Fitting a nanobody to a TLDc domain

A phenylalanine on a loop, followed by a cysteine and a proline, marks this site on a TLDc domain-containing protein from Clupeocephala. Beside it run strands bearing aromatic and aliphatic side chains, with a few charged residues nearby. The binder is a nanobody of 126 residues. All structures here are modelled, and every reported effect on binding comes from computation rather than experiment.

Target sequence: HFETRGPLLAIIKSIFGAFSTHPFRVSEHCYGTGETFLYSFCPEIKVFRWTGENSYFVKGNIDSLQMGGGGGQLGLWLDAELYRGTTTKCATFNNQPLSSQQDFNIHSLEVWTFE

Starting nanobody: QVQLQESGGGLVQAGGSLRLSCAASGGTSSIFLMAWFRQAPGKAREFAAGINAYGTYTDYEDSVKGRFTISRDNAKNTMYLQMNSLKPEDTAVYYCAALSLLYYYYSGSYDPSLYWGKGTQVTVSS

The two are predicted to dock like this:
């Protein structure tokens, strides 16, 4: 089960990831702040900041973690076992898919916490 | 503000080696990710290799995997790209990039910032 403390920076395979101001946790509702962002390095380095269109920053489920949303699209989705994930454009960040493959396997994940 | 300066480029024969350096200065303690990108003539800039702040995670574009090695020396705030078995198709301008996460204590907010070097030319002759 994936839980952390403090502000977080996640690095996922192929040099992309997300930043959350709040620890990841299972929650009934979306949480986080407008400081939340997604980023990717391929094909170019980009940081996808809050658009202001909604507040769907982070949501933890028993079986997954999601960041960014709107219209049934998730910016970043990770299964709770950290086996696989998906990425699509979403309204929260107006991001491109963070990986060349919309569905991807997670070979390594780094989580950084800041105090 | 982070500043990045590349060095080590030049002309080399196919099969040869070069080592690129990227010296970082300024607020370097905030850098969480560094990478090398390259841009061949008439082509888009593409990712070549990346490394996290501690040097514990690296990733490579498939065409350079096994030939290029990214590393860093945190005491010198310098990232390196060791390029072996060079091919003419490796000819490009190589750019250093850094992604930092700044914390503004008075506002209590975090801000990501992207920095680029000016690039260094690598030319591989046949």
């Amino acid at each position: 089960h994936f839980e952390t403390r403090g502000p977080l920076l996640a690095i996922i395979k192929s040099i992309f990831g997300a930043f959350s101001t709040h620890p990841f946790r299972v929650s009934e509702h979306c949480y986080g702040t407008g400081e939340t962002f997604l980023y990717s390095f391929c094909p170019e380095i980009k940081v996808f900041r809050w658009t202001g269109e909604n507040s769907y920053f982070v949501k933890g489920n028993i079986d997954s973690l999601q960041m960014g949303g709107g219209g049934g699209q998730l910016g970043l989705w990770l299964d709770a076992e950290l086996y696989r994930g998906t990425t699509t454009k979403c309204a929260t960040f107006n991001n491109q898919p963070l990986s060349s493959q919309q569905d991807f396997n997670i070979h390594s994940l780094e989580v950084w916490t800041f105090e | 503000q982070v500043q990045l300066q590349e060095s080590g480029g030049g002309l080399v024969q196919a099969g040869g080696s070069l080592r690129l350096s990227c010296a970082a200065s300024g607020g370097t303690s905030s850098i969480f990710l560094m990478a090398w990108f390259r841009q061949a003539p008439g082509k888009a800039r593409e990712f070549a290799a990346g490394i996290n702040a501690y040097g514990t995670y690296t990733d490579y574009e498939d065409s350079v995997k096994g030939r290029f090695t990214i590393s860093r020396d945190n005491a010198k705030n310098t990232m390196y790209l060791q390029m072996n078995s060079l091919k003419p198709e490796d000819t490009a301008v190589y750019y250093c990039a850094a992604l930092s996460l700044l914390y503004y204590y008075y506002s209590g907010s975090y801000d990501p910032s992207l920095y680029w070097g000016k690039g260094t030319q690598v030319t591989v002759s046949s």

Numbering runs sequentially along each chain, with no antibody scheme. The loop phenylalanine is target F41, contacted at the start by the binder's L33, A35, F47 and L99. Every edit is to the binder, and each trial is made from and compared with the current lead, initially the starting nanobody.

What happens when CDR3 takes L99F and Y110F together? The design ranks about the same. At binder position 99, phenylalanine keeps leucine's contacts with target Y39 and F41 and also reaches V47. At 110, the ring stays against target F19 and F114 but loses P7, and the backbone hydrogen bond to target E35 disappears. A gain may offset a loss, or neither may matter much. The current lead stays.

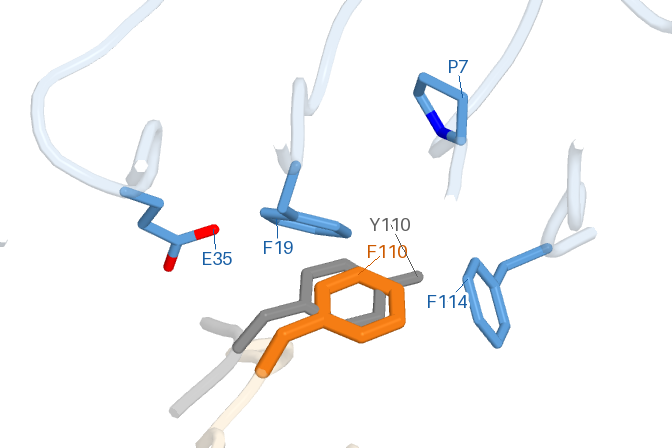
Y110F beside target P7, F19, E35 and F114, with the old side chain gray, the new one orange and target residues blue. The close-ups each come from a single predicted structure, whose polar contacts are dashed; the discussion ignores those that don't recur across predictions.

How does the design fare with L33W and A35I in CDR1 and L114F in CDR3? It ranks lower. In the current lead, L33 lies against target I15, Y39 and F41, A35 against F41, and L114 against I45. The variant cannot be placed reliably, so its contacts are unknown. All three side chains grow, making crowding around target F41 a plausible but untested cause.

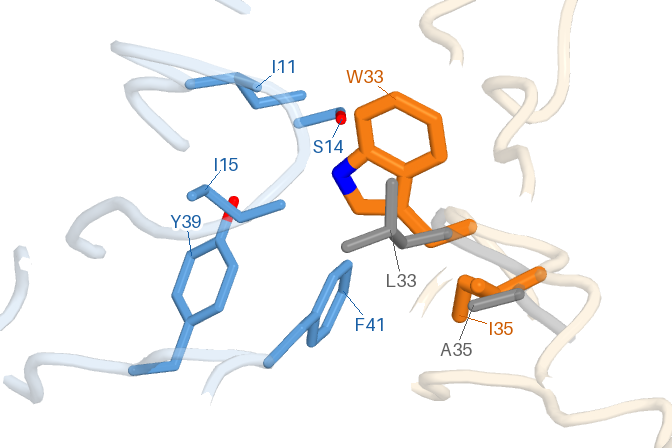
L33W and A35I near target I15, Y39 and F41.

What about L33W with A53W in CDR2 and P112L in CDR3? This combination ranks far lower. Besides enlarging position 33, it puts a large ring where A53 meets target W112, and removes a proline that rests on target F37, V47 and R49. No dependable model of the complex emerges. Either added bulk or an altered CDR3 shape could be responsible.

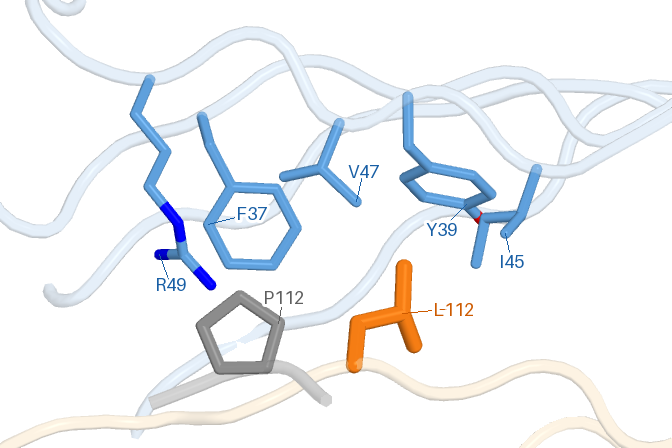
P112L near target F37, V47 and R49.

Suppose the edits are T56Y in CDR2 with L99Y and D111W in CDR3: how does the design rank? Far lower. The binder's T56 hydrogen bonds to target E110, L99 contacts target Y39 and F41, and D111 forms a salt bridge with target R49. Tryptophan cannot supply that negative charge, and every replacement needs more room. With the variant's position on the target uncertain, no single edit can be blamed.

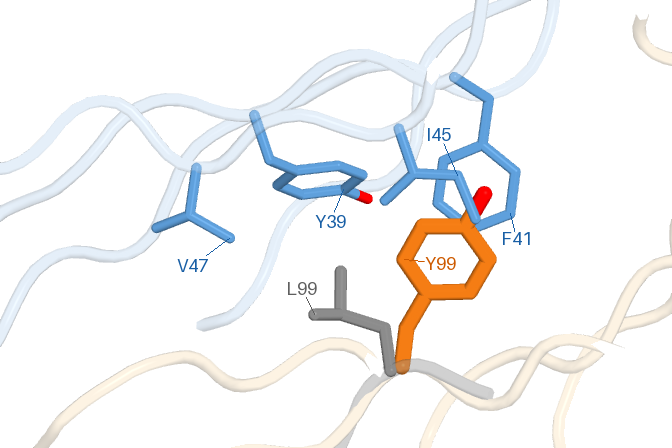
L99Y near target Y39, F41, I45 and V47, with the variant laid onto the earlier design's pose.

What does A97F do by itself, at the base of CDR3? It ranks lower. The alanine only grazes target I45, which might suggest space to fill, yet the phenylalanine variant has no reliable placement. The ring may crowd the interface or disturb the nanobody's own packing. A faint contact need not mean an empty cavity.

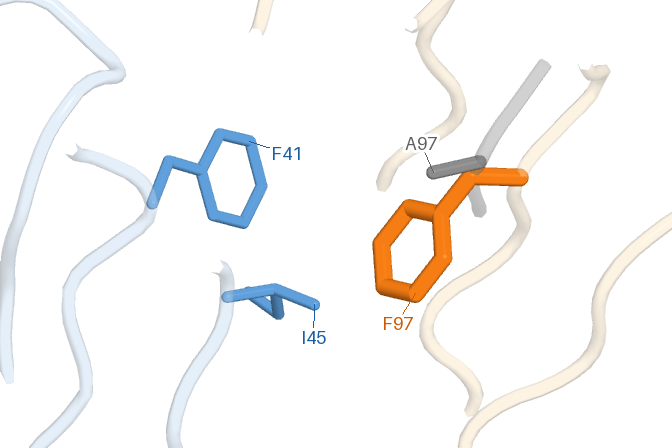
A97F near target F41 and I45.

Where do N52P and Y57Q in CDR2, joined by L99V, leave the design? Its rank is essentially unchanged. Proline gives up the hydrogen bond from N52 to target E110 and just brushes target I11. Y57 lies across target I11, I15, S108 and E110, whereas glutamine meets K13 and S14 and hydrogen bonds to S108. Valine at 99 keeps target F41 and trades Y39 for I45, while the binder's L33 loses target I15. The site appears to accept this rearrangement without rewarding it, and the starting design remains the current lead.

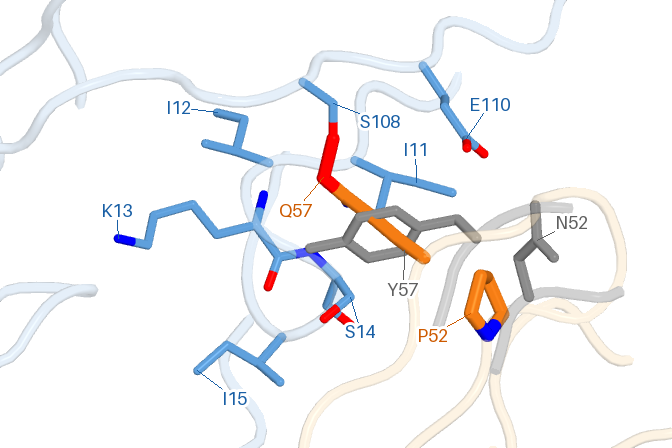
Y57Q and N52P near target I11, K13, S14, S108 and E110.

What follows from L33A alone in CDR1? The design ranks far higher and becomes the current lead. Leucine touches target I15, Y39 and F41, and alanine keeps only F41. Other binder residues adjust: F32 gains target I11, L99 gains target I45, and Y54 moves from target W112 to E110. The likely reading is that leucine, despite its hydrophobic contacts, holds the surfaces slightly apart, and a methyl group lets its neighbours settle.

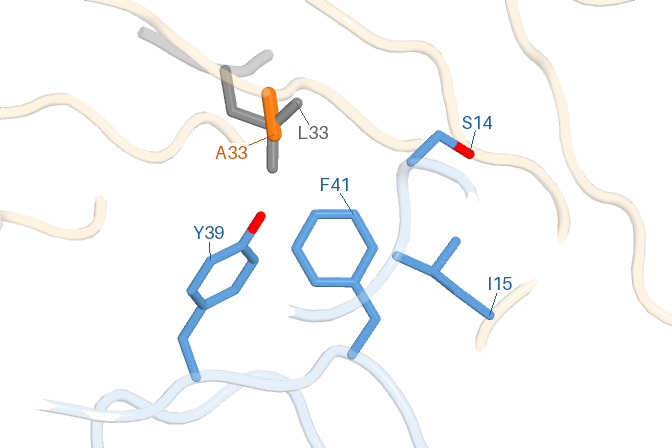
L33A near target I15, Y39 and F41.

With A33 in place, what is the effect of Y54P in CDR2? The variant ranks lower. Tyrosine contacts target E110, and proline keeps that contact while adding target W112, so the contacts do not explain the drop. Proline also restricts the backbone, an effect that may depend on the surrounding sequence.

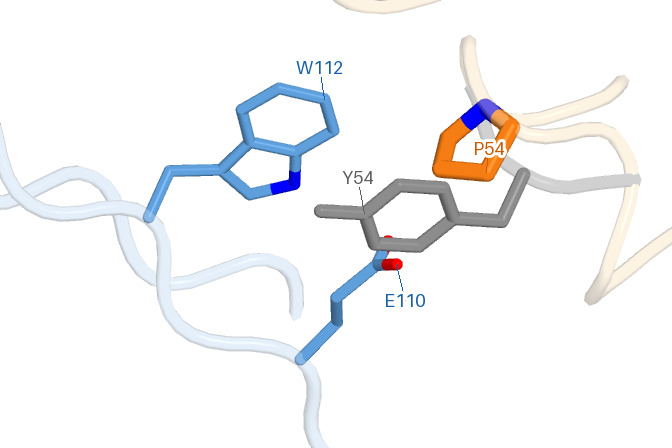
Y54P beside target E110 and W112.

How does P112G in CDR3 compare with the current lead? It ranks far lower. Glycine preserves the backbone hydrogen bond to target R49 but loses the proline ring's packing against target F37, V47 and R49. Elsewhere, binder S109 gains target E35 and binder F47 loses target I15. The hydrogen bond is apparently not enough: the ring probably matters both as a nonpolar filler and as a brace for the loop.

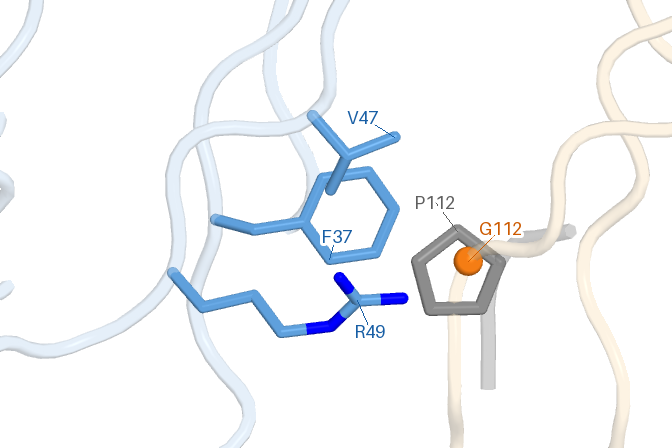
P112G beside target F37, V47 and R49.

What comes of combining F32P in CDR1 with Y110F and L114I? The result ranks lower. The binder's F32 spans target L9, I11, Y39 and W112, while proline merely skims target E110 and W112. F110 again loses target P7 and the backbone bond to E35. I114 adds target K46 and V47 to I45, and binder Y54 gains a backbone hydrogen bond with target E110, but L99 loses target I45. Removing the broad aromatic contact at 32 is a reasonable suspect, though it is not isolated.

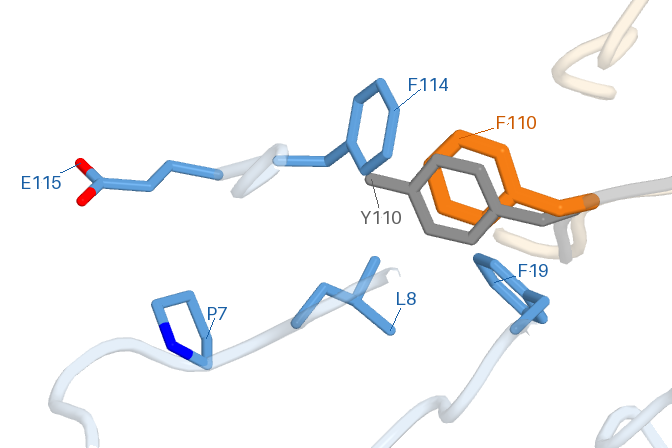
Y110F near target P7, F19 and F114.

And if T28I and A33L in CDR1 accompany T56N in CDR2? The design ranks far lower. Binder positions 28 and 56 have no persistent contact with the target, before or after. Leucine at 33 regains target I15 and Y39 alongside F41, and L99 loses target I45. This mirrors the L33A trial, so the returning leucine is the most likely cause.

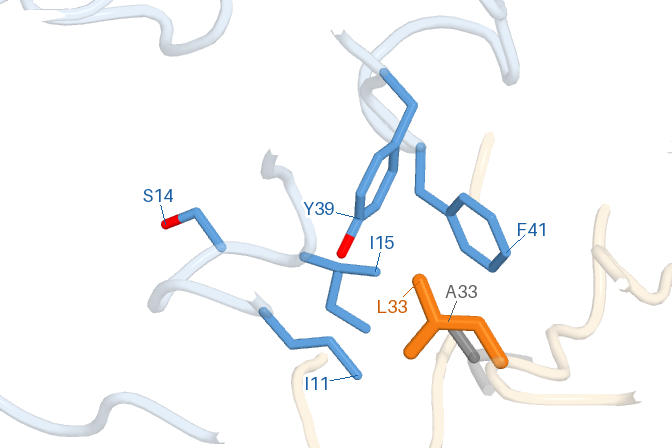
A33L near target I15, Y39 and F41.

How does the CDR3 loop respond to P112S? The variant ranks far lower. Serine retains target F37 and the backbone hydrogen bond to target R49, and adds another hydrogen bond to that arginine. However, packing against target V47 and R49 goes, as does the salt bridge from binder D111, while binder Y110 picks up target T21. As with glycine, polar contact seems a poor substitute for proline's shape and rigidity.

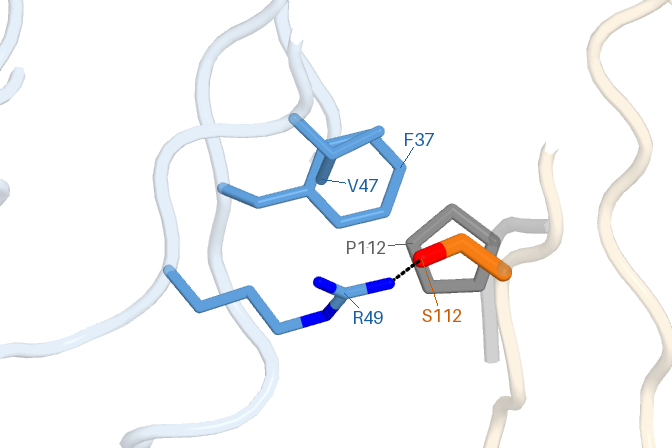
P112S beside target F37, V47 and R49.

What does Y57Q do on its own? It ranks level with the current lead, which is kept. Tyrosine here rests against target S108. Glutamine keeps that contact and hydrogen bonds both to S108 and to the backbone of target K13. Such bonds may do little more than replace those made with water, and this polar edge seems to accept either side chain.

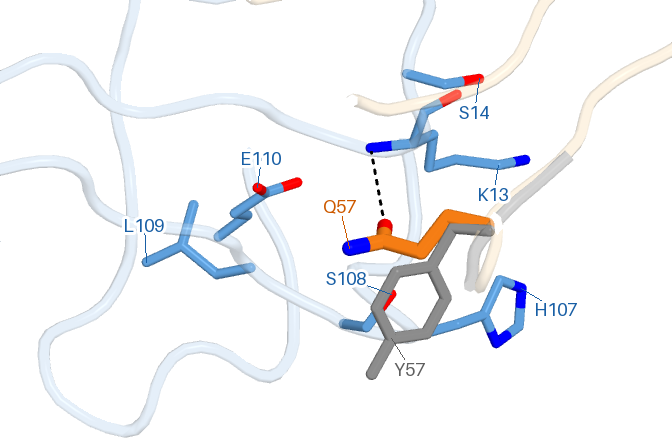
Y57Q near target K13, H107 and S108.

How does L99F fare alone, with alanine at binder position 33? It ranks far lower. Leucine fits against target Y39, F41 and I45, but the phenylalanine variant cannot be positioned with confidence. The same edit made little difference alongside Y110F in the starting design. Perhaps the fit that follows L33A leaves less room for a ring, although the absence of Y110F is also a difference.

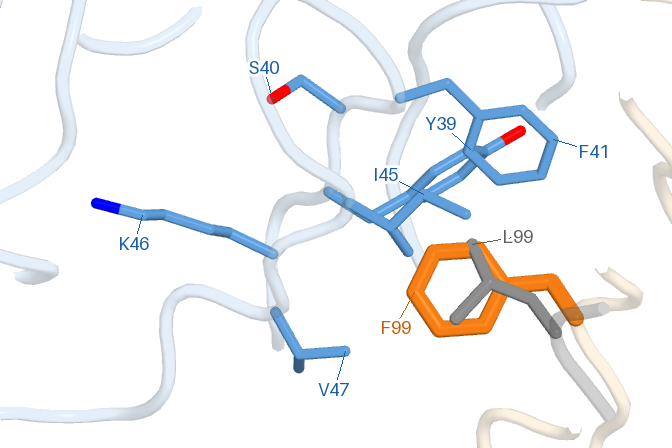
L99F near target Y39, F41, I45 and V47.

What is the result of G50R and N52S in CDR2 with S109M in CDR3? The design ranks far lower. The binder's G50 and S109 make only glancing contact with target S14 and E35 respectively, and N52 lies against target E110 and hydrogen bonds to it. The variant's binding arrangement is unresolved. A long, charged arginine may not fit where glycine sits, but the other edits could contribute.

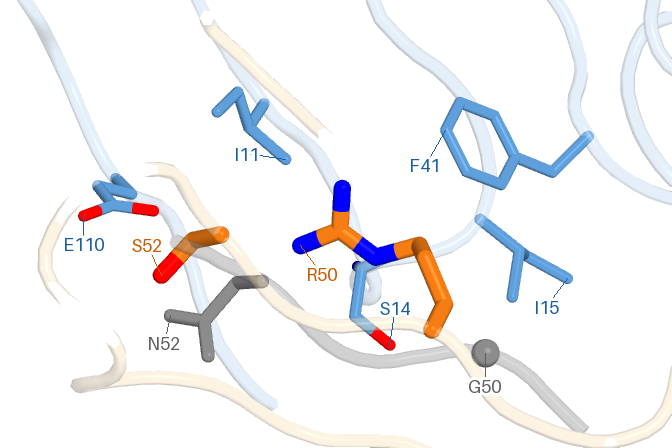
G50R and N52S near target S14, I15, F41 and E110.

Where does the design stand with A33G and M34V in CDR1 plus S113F in CDR3? It ranks higher, and all three edits pass into the current lead. Glycine at 33 now scarcely reaches target F41, position 34 stays marginal to that residue, and 113 has no lasting target contact in either form. Meanwhile, binder F32 gains target F37, A53 gains a backbone hydrogen bond with target E110, and Y57 gains target H107, though Y110 loses its bond to target E35. Further settling around a smaller residue 33 would fit the earlier trials, but the credit cannot be divided.

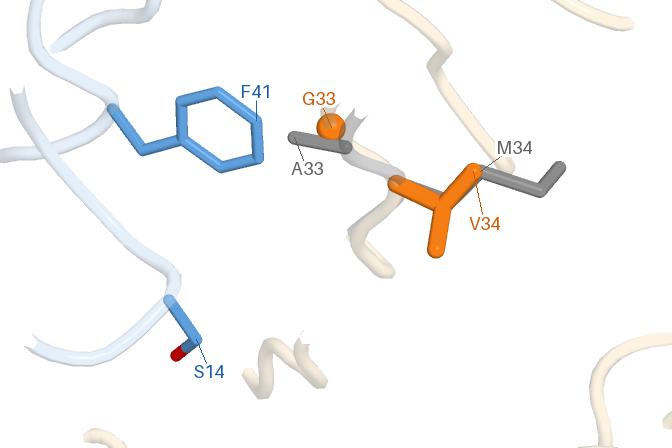
A33G and M34V near target S14 and F41.

On this background, what do Y54P and T56N do together in CDR2? The pair ranks higher and is carried forward. Proline contacts target E110 just as tyrosine does, and neither threonine nor asparagine at 56 engages the target consistently. The contacts leave the gain unexplained. Since Y54P alone ranked lower earlier, its effect may depend on N56 or on the intervening edits, perhaps through loop shape.

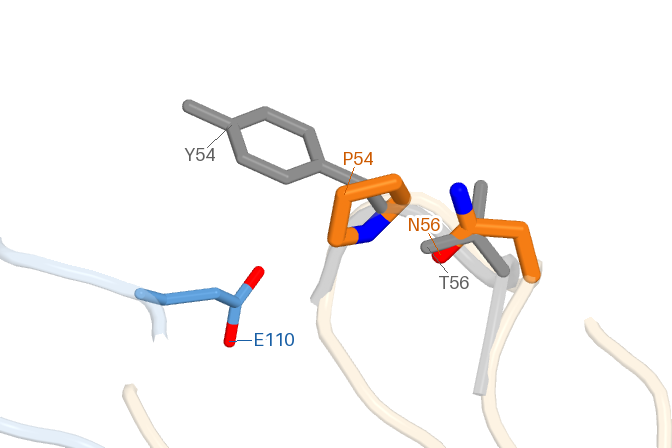
Y54P and T56N near target E110.

This design is the best overall. It ranks far higher than the start, has a confidently predicted interface, and carries the net edits L33G, M34V, Y54P, T56N and S113F.

Final nanobody: QVQLQESGGGLVQAGGSLRLSCAASGGTSSIFGVAWFRQAPGKAREFAAGINAPGNYTDYEDSVKGRFTISRDNAKNTMYLQMNSLKPEDTAVYYCAALSLLYYYYSGSYDPFLYWGKGTQVTVSS

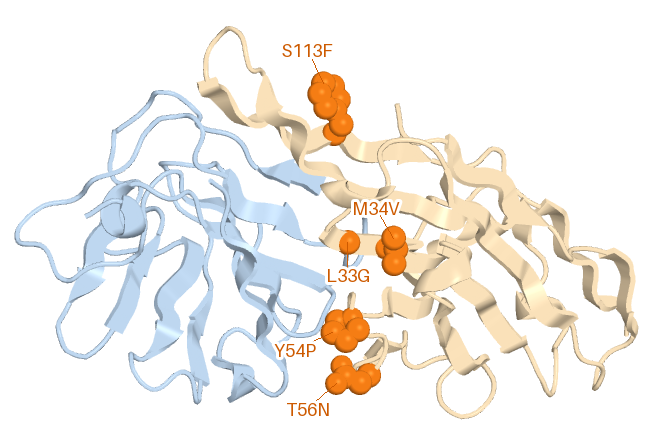
The final complex, with the target pale blue, the binder pale orange and side chains that differ from the start as orange spheres.

The predictions favor a binder that covers this target's hydrophobic surface while leaving room around target F41. The clearest preference is for a very small residue at binder position 33, alanine or glycine. Around it, the modelled interface rests on the aromatic F32 over target L9, I11, F37, Y39 and W112, and the aliphatic L99 against target Y39, F41 and I45. Binder A35, F37 and F47 surround target F41, while L114 and W116 cover target I45. Binder L101 and Y110 supply nonpolar surface for target F19 and F114, although several of these positions are never tested alone.

At target F37, V47 and R49, the predictions favor proline at binder position 112, with the acidic D111 beside it pairing with the arginine. CDR2 is more permissive: tyrosine and glutamine rank alike at 57, and proline at 54 depends on context. The changes to avoid are bulk at binder position 33, a ring at 97, a ring at 99 once 33 is small, and glycine or serine at 112. Extra contacts or hydrogen bonds alone are a poor guide to predicted binding here.